# Minibinder design against a flavobacterial uracil phosphoribosyltransferase

The target is uracil phosphoribosyltransferase from Flavobacteriia, an enzyme that salvages uracil to make UMP.

Target sequence: MQIHHVSTSNSILNHFLNQIRSVDAQKDRMRFRRNLERIGEIMAYEISKTLDFDHCEVTTPLGIKSSYLISNEVVLCSILRAGLPLHLGFLNYFDEAENGFVAAFRKHVGDGFEIEVGYEAIPDLAHKTLLLLDPMLATGQSIVAVLNQLKLMGTPDEIHIAVVIAAPEGIAYLESVLPSHVHLWIASIDDKLNDKKYIIPGLGDAGDLAYGSKL

The site spans strands bearing Leu80, Phe101, Phe105, Arg106 and Tyr119, helices bearing Arg33, Leu84 and Leu88, and nearby loops. The binder is a 68-residue minibinder with two helices joined by an acidic loop.

Starting design: RSRYSRYGSRDYWRWRLKQEIEAAEAQIKALENFLKNSDDDDDDDVKEDFKEQLEEAKEMLEDAKEAL

Folding the sequences together gives this model.
Amino acid sequence: MQIHHVSTSNSILNHFLNQIRSVDAQKDRMRFRRNLERIGEIMAYEISKTLDFDHCEVTTPLGIKSSYLISNEVVLCSILRAGLPLHLGFLNYFDEAENGFVAAFRKHVGDGFEIEVGYEAIPDLAHKTLLLLDPMLATGQSIVAVLNQLKLMGTPDEIHIAVVIAAPEGIAYLESVLPSHVHLWIASIDDKLNDKKYIIPGLGDAGDLAYGSKL
Amino acid sequence: RSRYSRYGSRDYWRWRLKQEIEAAEAQIKALENFLKNSDDDDDDDVKEDFKEQLEEAKEMLEDAKEAL
């Protein structure tokens, strides 16, 4: 597995990450959703640099510019918790991409847990470039379960997993079970998981923060 | 879809709205499927979160369709 830590250098990304973490700033649900979208845009840009490009020519009023366009056929697939904001950040840049969403959730079975995957409207993945989006990488079990189910939709040529906040335990798990050619993109690496498998220091529940509790 | 059609200003924004509609429809479908297949053993907080996301996605879908 190839690991890319996007925030290894200081940048404006720090501001958006800080704003989704801050107990004061995160209270504004619109701002929280907008910051997730901005983080998604930044991560999409960084991922795009590693993709395949074909030559093209662009006609301007003053001449012709030689340039390059992404040749990959991109599929954006989000694992549901934070919903649409992170997905839209990627879609703003990969604006030809097909879209999919997958529900993955813990189900108590005996003394442990199983990950149950529900999915619908997931496009064919054969020979495409899959961008699998999940705001939070805690244990990594949901990502692995989703990838195993997505094999039924065809084999993608490339797999990029994009997460905003990750625990080291989840990164180590994915590295131990996923193929060496899979890419993992991480905006920020946190300290650990707690006993309840929450990311520490984390940010809380991305779904609640994005949409809030209705009374 | 032809890449050239999206470089016209009106054609681009109509195409952009259609992409947002498709994403919202995919999200709604996934959320409805989860809620349909969930049982009493599933976390009530997760179910409530997904119900709230479903309501918001439906509102966004209606707004995008009206703009189209």
């Amino acid at each position: 597995m190839q690991i890319h830590h996007v925030s290894t250098s200081n940048s404006i990304l720090n501001h958006f990450l800080n704003q989704i973490r801050s107990v004061d700033a995160q209270k504004d649900r619109m701002r929280f959703r907008r910051n997730l979208e901005r983080i998604g845009e930044i991560m999409a840009y960084e991922i795009s640099k590693t993709l395949d490009f074909d030559h093209c020519e662009v006609t301007t009023p003053l001449g012709i510019k030689s340039s390059y366009l992404i040749s990959n056929e991109v599929v954006l697939c989000s694992i549901l918790r934070a919903g649409l904001p992170l997905h839209l950040g990627f879609l703003n840049y990969f604006d030809e991409a097909e879209n999919g969403f997958v529900a993955a959730f813990r189900k108590h079975v005996g003394d442990g847990f199983e990950i149950e995957v529900g999915y619908e409207a997931i496009p064919d993945l054969a020979h495409k470039t899959l961008l699998l989006l999940d705001p939070m990488l805690a244990t990594g079990q949901s990502i692995v379960a989703v990838l195993n189910q997505l094999k039924l939709m065809g084999t993608p040529d490339e797999i990029h997993i994009a997460v905003v906040i990750a625990a080291p335990e989840g990164i180590a798990y994915l590295e131990s079970v996923l193929p060496s050619h899979v890419h993992l993109w991480i905006a920020s690496i946190d300290d650990k998981l707690n006993d309840k498998k929450y990311i520490i220091p984390g940010l809380g529940d991305a779904g609640d923060l994005a949409y809030g509790s209705k009374l | 879809r032809s890449r050239y059609s999206r470089y016209g200003s009106r054609d681009y924004w109509r195409w952009r709205l259609k992409q947002e509609i498709e994403a919202a429809e995919a999200q709604i479908k996934a959320l409805e499927n989860f809620l349909k297949n969930s049982d009493d053993d599933d976390d009530d907080d997760v179910k409530e979160d997904f119900k709230e996301q479903l309501e918001e996605a439906k509102e966004m879908l209606e707004d995008a369709k009206e703009a189209l």

All structures here are models, and the effects on binding are computed estimates that no experiment has tested. Each candidate is built on the running best and compared with it, and changes are numbered by binder position.

## Arg16Met/Gln19Met

With Arg16Met/Gln19Met in helix 1, predicted affinity decreases. In the starting design, Arg16 hydrogen-bonds to target Asn92 and the Leu91 backbone, and Gln19 to the target's Ala97 backbone. Methionine side chains cannot replace these bonds, a possible cause, though the candidate has no reliable placement to inspect.

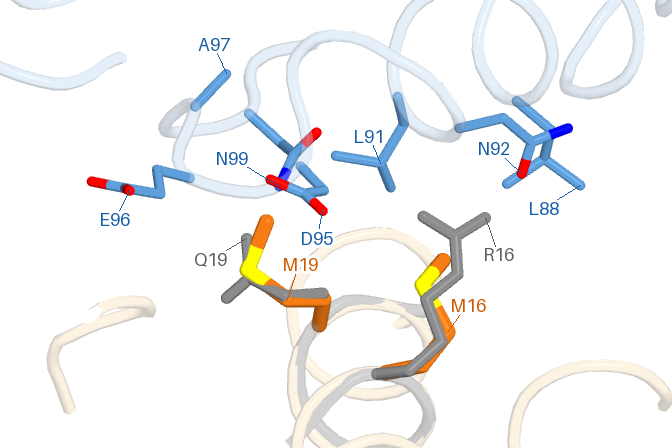
Arg16Met/Gln19Met overlaid on the earlier pose near target Leu91, Asn92 and Ala97, with old side chains gray, new ones orange and target residues blue. Throughout, dashed lines are the polar contacts of just the one model drawn; a bond that most other predictions lack is treated as absent in the text.

## Asp42Val/Met60Ile

Asp42Val/Met60Ile leaves predicted affinity about the same. In the loop, Val42 rests on target Phe105, which the aspartate only grazed. In helix 2, Ile60 takes over methionine's contact with target Leu84. Binder Gln53 loses target Tyr211, perhaps offsetting the added packing.

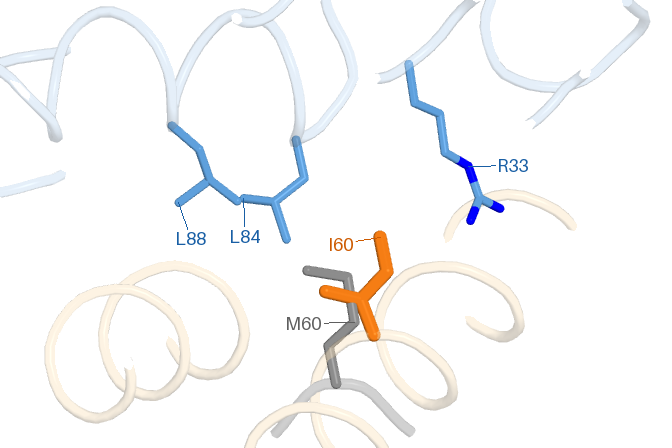
Met60Ile beside target Arg33, Leu84 and Leu88.

## Leu31Asp/Phe50Leu/Glu52Trp

The Leu31Asp/Phe50Leu/Glu52Trp candidate is about as likely to bind, by the model. Positions 31 in helix 1 and 50 in helix 2 both give up target Leu80, while position 52 moves from target Lys214 to Arg29. The binder shifts, and its Tyr12 gains a hydrogen bond to the target's Asp95 backbone, so new contacts may compensate for lost ones.

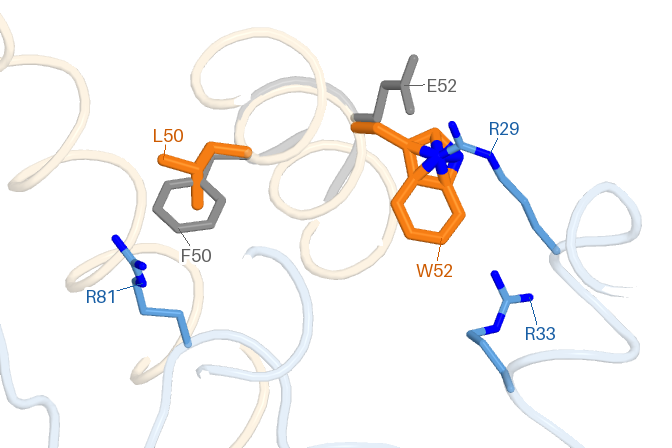
Phe50Leu and Glu52Trp near target Arg29, Arg33 and Arg81, with the old binder overlaid on the new pose.

## Ala23Asp/Ala30Lys

Predicted affinity decreases for Ala23Asp/Ala30Lys. These helix 1 alanines lie against target Asn99 and Phe101, respectively. Burying a charge at either spot could be costly, but the model finds no dependable pose to check this against.

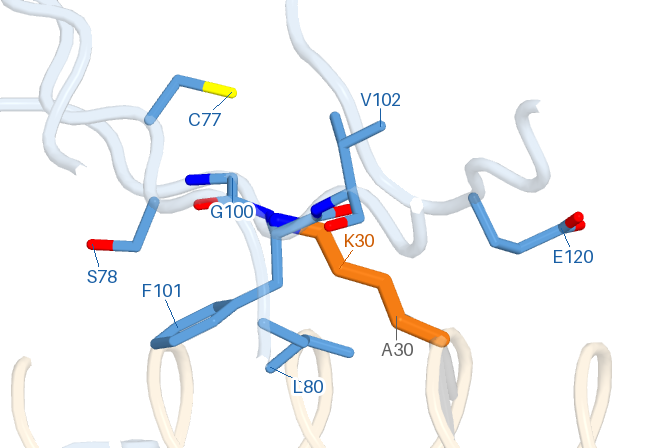
Ala30Lys overlaid on the earlier pose near target Leu80, Phe101 and Glu120.

## Ala26Leu/Asn33Ala

Ala26Leu/Asn33Ala is more likely to bind, by the model, and becomes the running best. In helix 1, Leu26 keeps alanine's contact with target Phe101 and extends to Asn99. Ala33 settles against target Tyr119, which the asparagine only brushed. Both give the target's strands more nonpolar surface, and either could account for the gain.

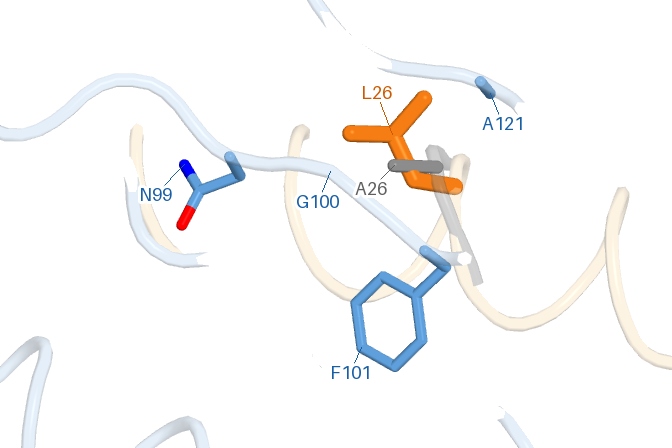
Ala26Leu beside target Asn99, Phe101 and Ala121.

## Glu20Arg/Gln27Ala/Val46Asp

Predicted affinity increases with Glu20Arg/Gln27Ala/Val46Asp, and all three changes are carried forward. In helix 1, Glu20 only skimmed target Leu88, whereas Arg20 lies on it, forms a salt bridge with target Glu37 and hydrogen-bonds to Asn92. Ala27 keeps target Phe101 but releases Leu84.

In helix 2, Val46 had no stable partner. Asp46 pairs with target Arg81 and Arg106 and hydrogen-bonds to the Arg106 backbone. Charge matching plausibly helps, though the pose also shifts and no single change is isolated.

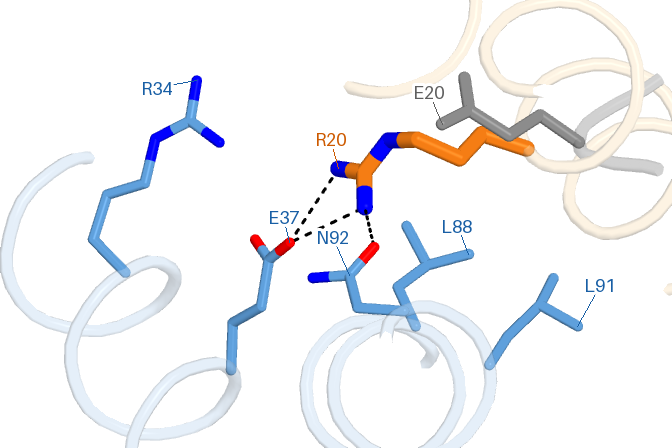
Glu20Arg near target Glu37, Leu88 and Asn92.

## Asp63Tyr

Asp63Tyr, late in helix 2, makes little difference to predicted affinity. The aspartate has no lasting target contact and the tyrosine only grazes target Arg33, suggesting that this position lies at the edge of the interface.

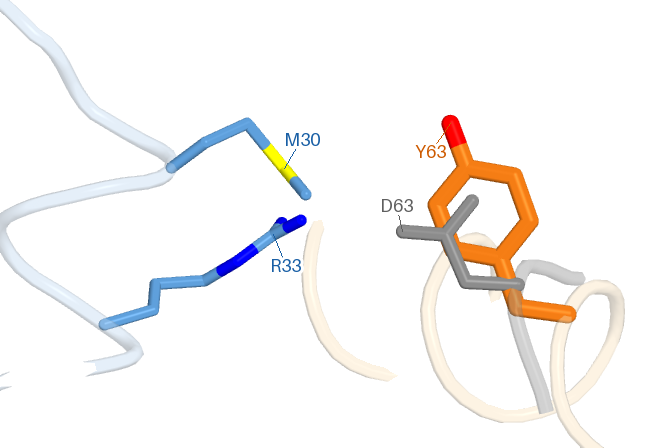
Asp63Tyr near target Met30 and Arg33.

## Tyr12Phe/Leu31Lys/Asp46Ser

Tyr12Phe/Leu31Lys/Asp46Ser is far less likely to bind, by the model. Position 12 in helix 1 remains at the fringe of target Asp95. Lys31 brings a charge to target Leu80, where leucine was a nonpolar match, and Ser46 loses the aspartate's bonds to target Arg81 and Arg106. The latter two changes are the likelier causes.

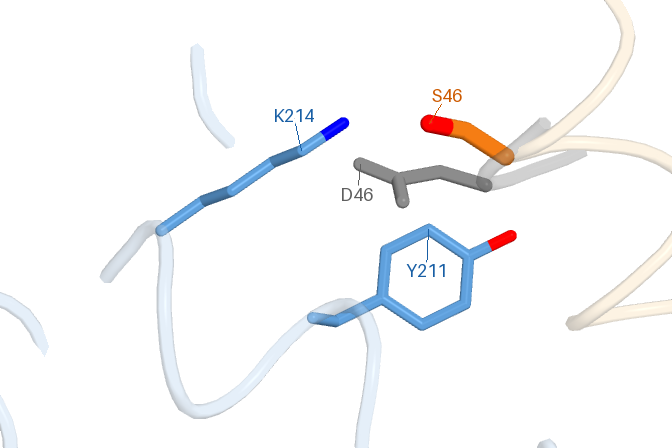
Asp46Ser near target Tyr211 and Lys214, with the old binder overlaid on the new pose.

## Phe34Tyr/Gln53Tyr

Predicted affinity holds roughly steady with Phe34Tyr/Gln53Tyr. In helix 1, Tyr34 keeps target Phe105 but loses Ala103. In helix 2, Tyr53 trades glutamine's hydrogen bonds to the target backbone at Leu80 and Arg81 for one at Gly212, and adds packing on Tyr211. The exchange appears about even.

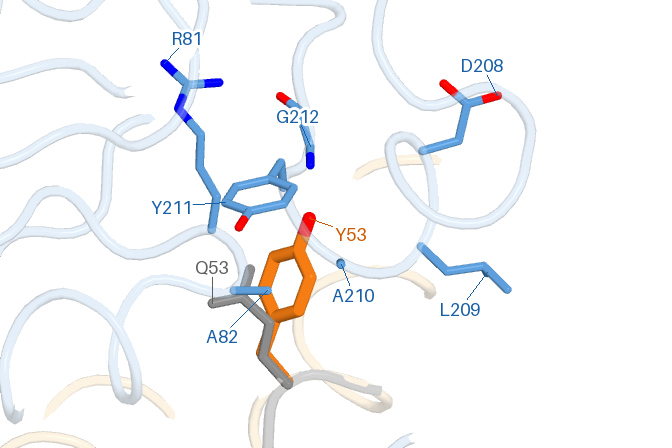
Gln53Tyr among target Arg81, Tyr211 and Gly212.

## Ala23Ile/Ala24Tyr/Leu26Ala

By the model, Ala23Ile/Ala24Tyr/Leu26Ala is neither more nor less likely to bind. In helix 1, Ile23 covers target Asn99 and Phe101 and Tyr24 covers Leu84 and Leu88, where the alanines made only glancing contact. Shrinking position 26 surrenders target Asn99 and Ala121. Bulk on a neighboring helical turn may stand in for the leucine.

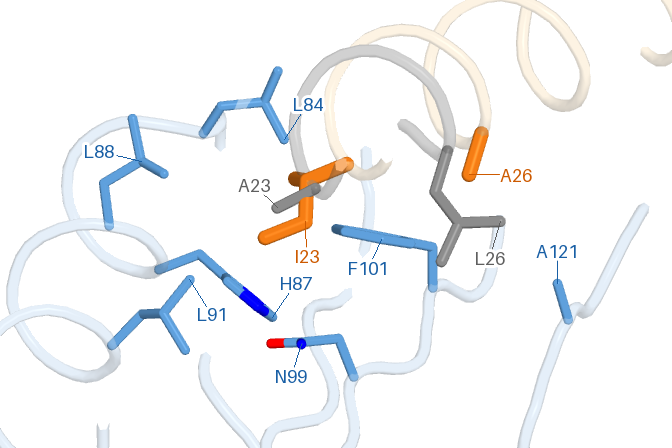
Ala23Ile and Leu26Ala near target Asn99, Phe101 and Ala121.

## Ala27Leu/Leu31Met/Glu59Pro

Predicted affinity decreases sharply with Ala27Leu/Leu31Met/Glu59Pro. Leu27 adds target Leu80 and Leu84 to alanine's Phe101 contact, and Met31 stays on Leu80. Pro59 removes glutamate's salt bridges to target Arg29 and Arg33 and may distort helix 2, since proline lacks a backbone NH. It is a plausible culprit, though crowding at position 27 cannot be excluded.

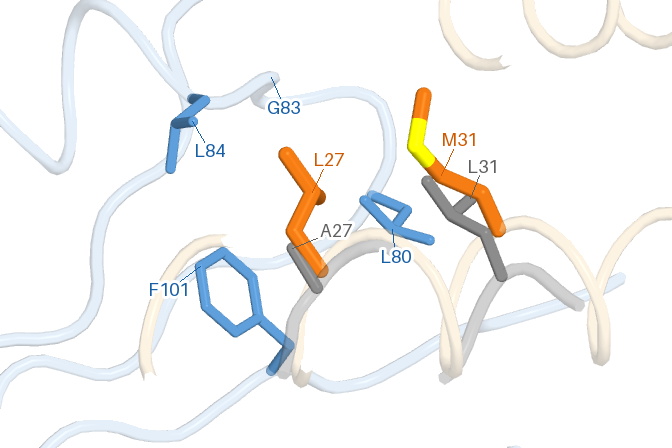
Ala27Leu and Leu31Met near target Leu80, Leu84 and Phe101.

## Asp42Val/Met60Ile on the updated design

Applied to the current running best, Asp42Val/Met60Ile increases predicted affinity and is kept. Here Asp42 lies on target Phe105 and pairs with Lys107, but also sits near the like-charged Glu116. Valine keeps the ring contact and drops both charge interactions. Ile60, like methionine, touches target Leu84 and Pro85. This pair was neutral earlier, so its value seems to depend on the surrounding pose.

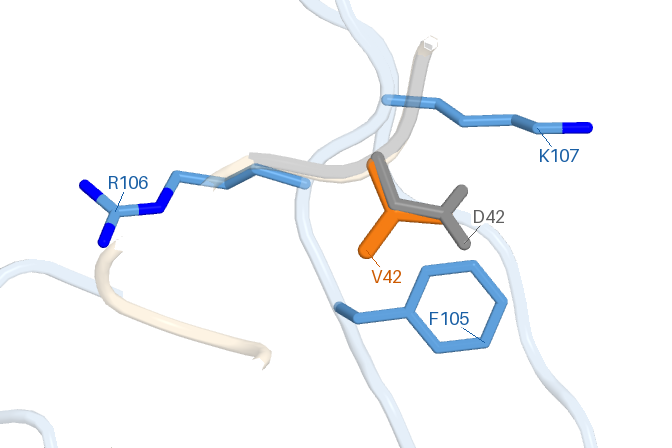
Asp42Val beside target Phe105, Arg106 and Lys107.

## Asp46Asn

Asp46Asn alone makes the binder less likely to bind, by the model. Asparagine is similar in size but uncharged, and a hydrogen bond to target Arg81 replaces the salt bridges to Arg81 and Arg106. Binder Asp39 and Asp41 also lose their bonds to target Lys107 and His108. The negative charge at position 46 therefore appears to help anchor the adjoining loop.

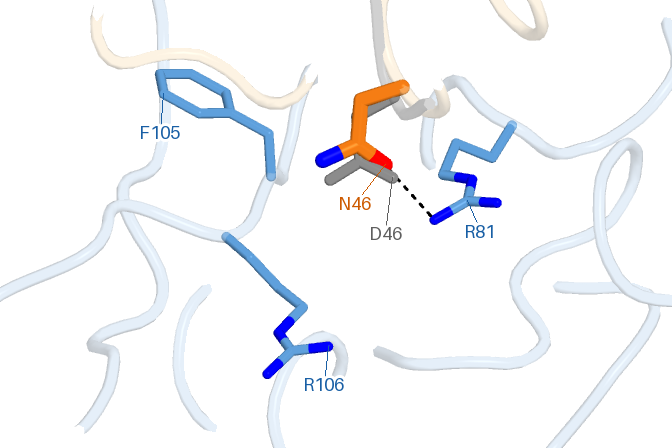
Asp46Asn near target Arg81, Phe105 and Arg106.

## Val42Ile/Ala57Ile

Val42Ile/Ala57Ile brings a large decrease in predicted affinity. Ile42 adds target Lys107 to valine's Phe105 contact. In helix 2, Ile57 presses on target Leu84 and Tyr211, where alanine only skimmed Leu84. Meanwhile, binder Gln53 loses its hydrogen bond to the target's Leu80 backbone, and binder Asp49 nears the like-charged target Asp208. The extra bulk may displace helix 2, but the contacts do not settle the cause.

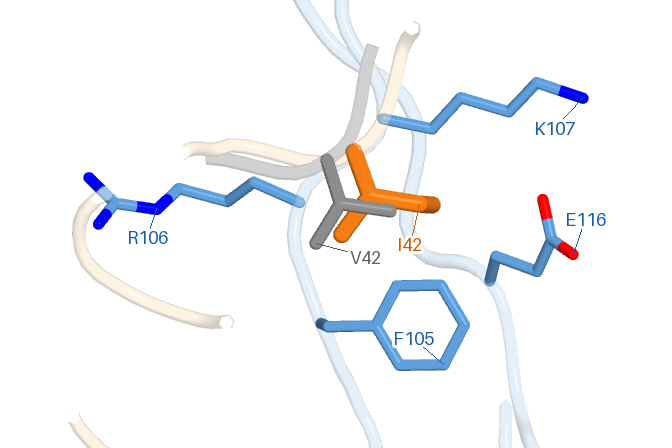
Val42Ile near target Phe105, Lys107 and Glu116.

## Asp45Glu

Predicted affinity is essentially unchanged by Asp45Glu, at the start of helix 2. The longer side chain forms salt bridges with target Arg106 and Lys214, which aspartate scarcely reaches. If these pairs are exposed to water, that could explain why they add so little.

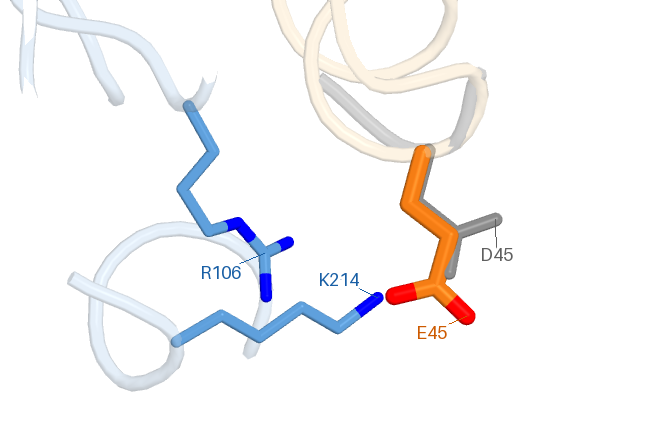
Asp45Glu with target Arg106 and Lys214.

## Ala30Val

With Ala30Val, predicted affinity increases, and the candidate becomes the running best. In helix 1, alanine only brushes target Leu80 and Phe101. Valine fits against both and reaches target Tyr119, Glu120 and Ala121. As the only change, it earns the credit, probably by filling a largely nonpolar gap.

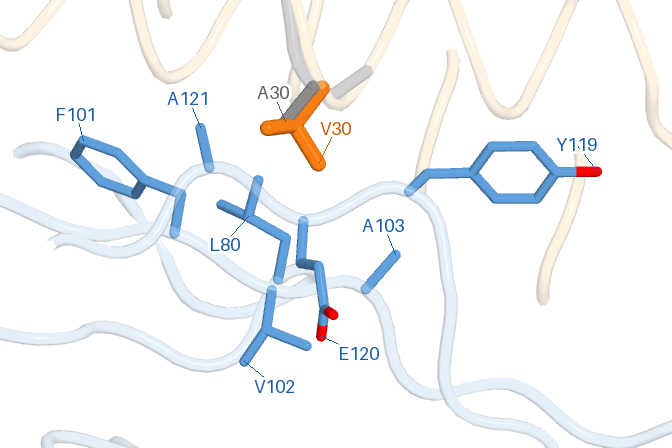
Ala30Val among target Leu80, Phe101, Tyr119, Glu120 and Ala121.

## Asp41Ser/Asp45Glu

Asp41Ser/Asp45Glu is about as likely to bind as the running best, by the model. Loop position 41 holds target His108 through a backbone-to-backbone hydrogen bond, which serine preserves. Position 45 swaps a salt bridge with target Lys214 for one with Arg106 and a hydrogen bond to Tyr198, apparently without net benefit.

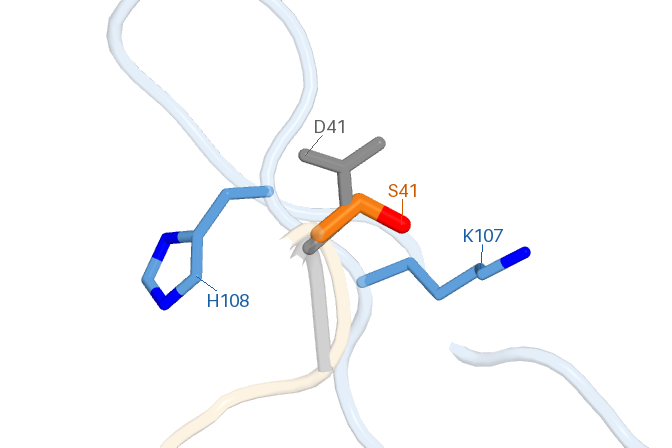
Asp41Ser beside target Lys107 and His108.

## Asp41Ser/Asp49Glu

Asp41Ser/Asp49Glu yields no clear shift in predicted affinity. Ser41 again keeps the backbone bond to target His108. In helix 2, Glu49 leans on target Tyr211 in place of aspartate's salt bridge with Arg81. Unlike the pairing at position 46, this one seems replaceable.

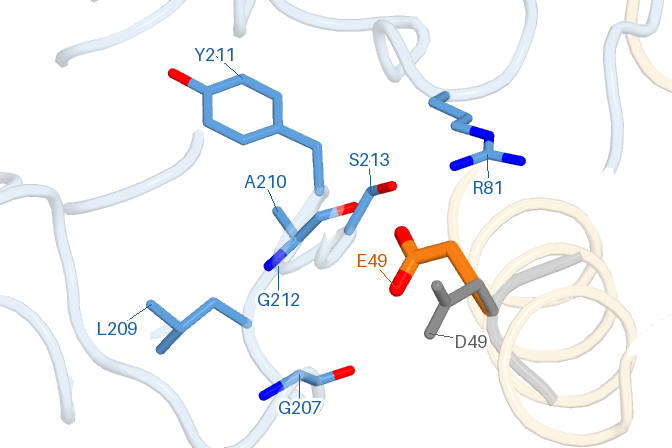
Asp49Glu near target Arg81 and Tyr211.

## The final design

The best design overall is the Ala30Val candidate, carrying Glu20Arg/Ala26Leu/Gln27Ala/Ala30Val/Asn33Ala/Asp42Val/Val46Asp/Met60Ile. Its predicted affinity is far above that of the starting design, and its interface is modeled with confidence.

Final sequence: RSRYSRYGSRDYWRWRLKQRIEAAELAIKVLEAFLKNSDDDVDDDDKEDFKEQLEEAKEILEDAKEAL

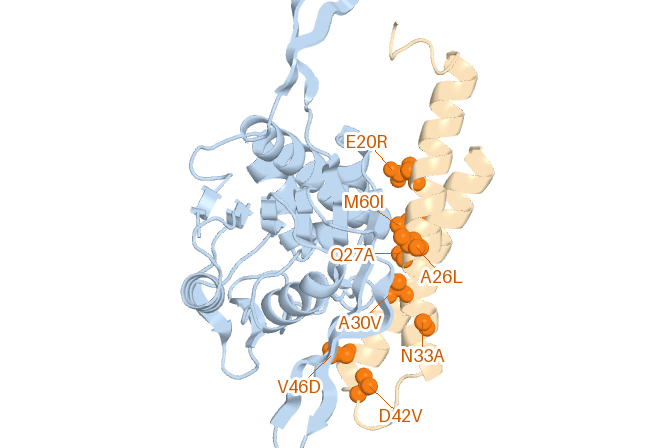
The final complex, with the target pale blue, the binder pale orange and side chains that differ from the start as orange spheres.

## What this target wants from a binder

The predictions favor a closely fitted nonpolar face over target Leu80, Phe101 and Tyr119. The clearest evidence is for valine at binder position 30, flanked by Leu26, Leu31 and Phe34 and by small residues at 27 and 33. Binder Val42 on target Phe105 and Ile60 on Leu84 extend the packing, though they are only tested together.

Around this face, the predictions favor complementary charges, above all binder Asp46 between target Arg81 and Arg106. Binder Arg20 facing target Glu37, Arg16 facing Asp95 and Glu59 facing Arg29 and Arg33 complete the pattern, with less direct support. Binder positions 41, 45, 49 and 63 tolerate the changes tried.

The modeled results argue against removing the charge at binder position 46. From combined changes, they also caution against methionines at 16 and 19, charges at 23 and 30, proline at 59, and added bulk at 42 and 57. Extra contacts alone do not ensure higher predicted affinity.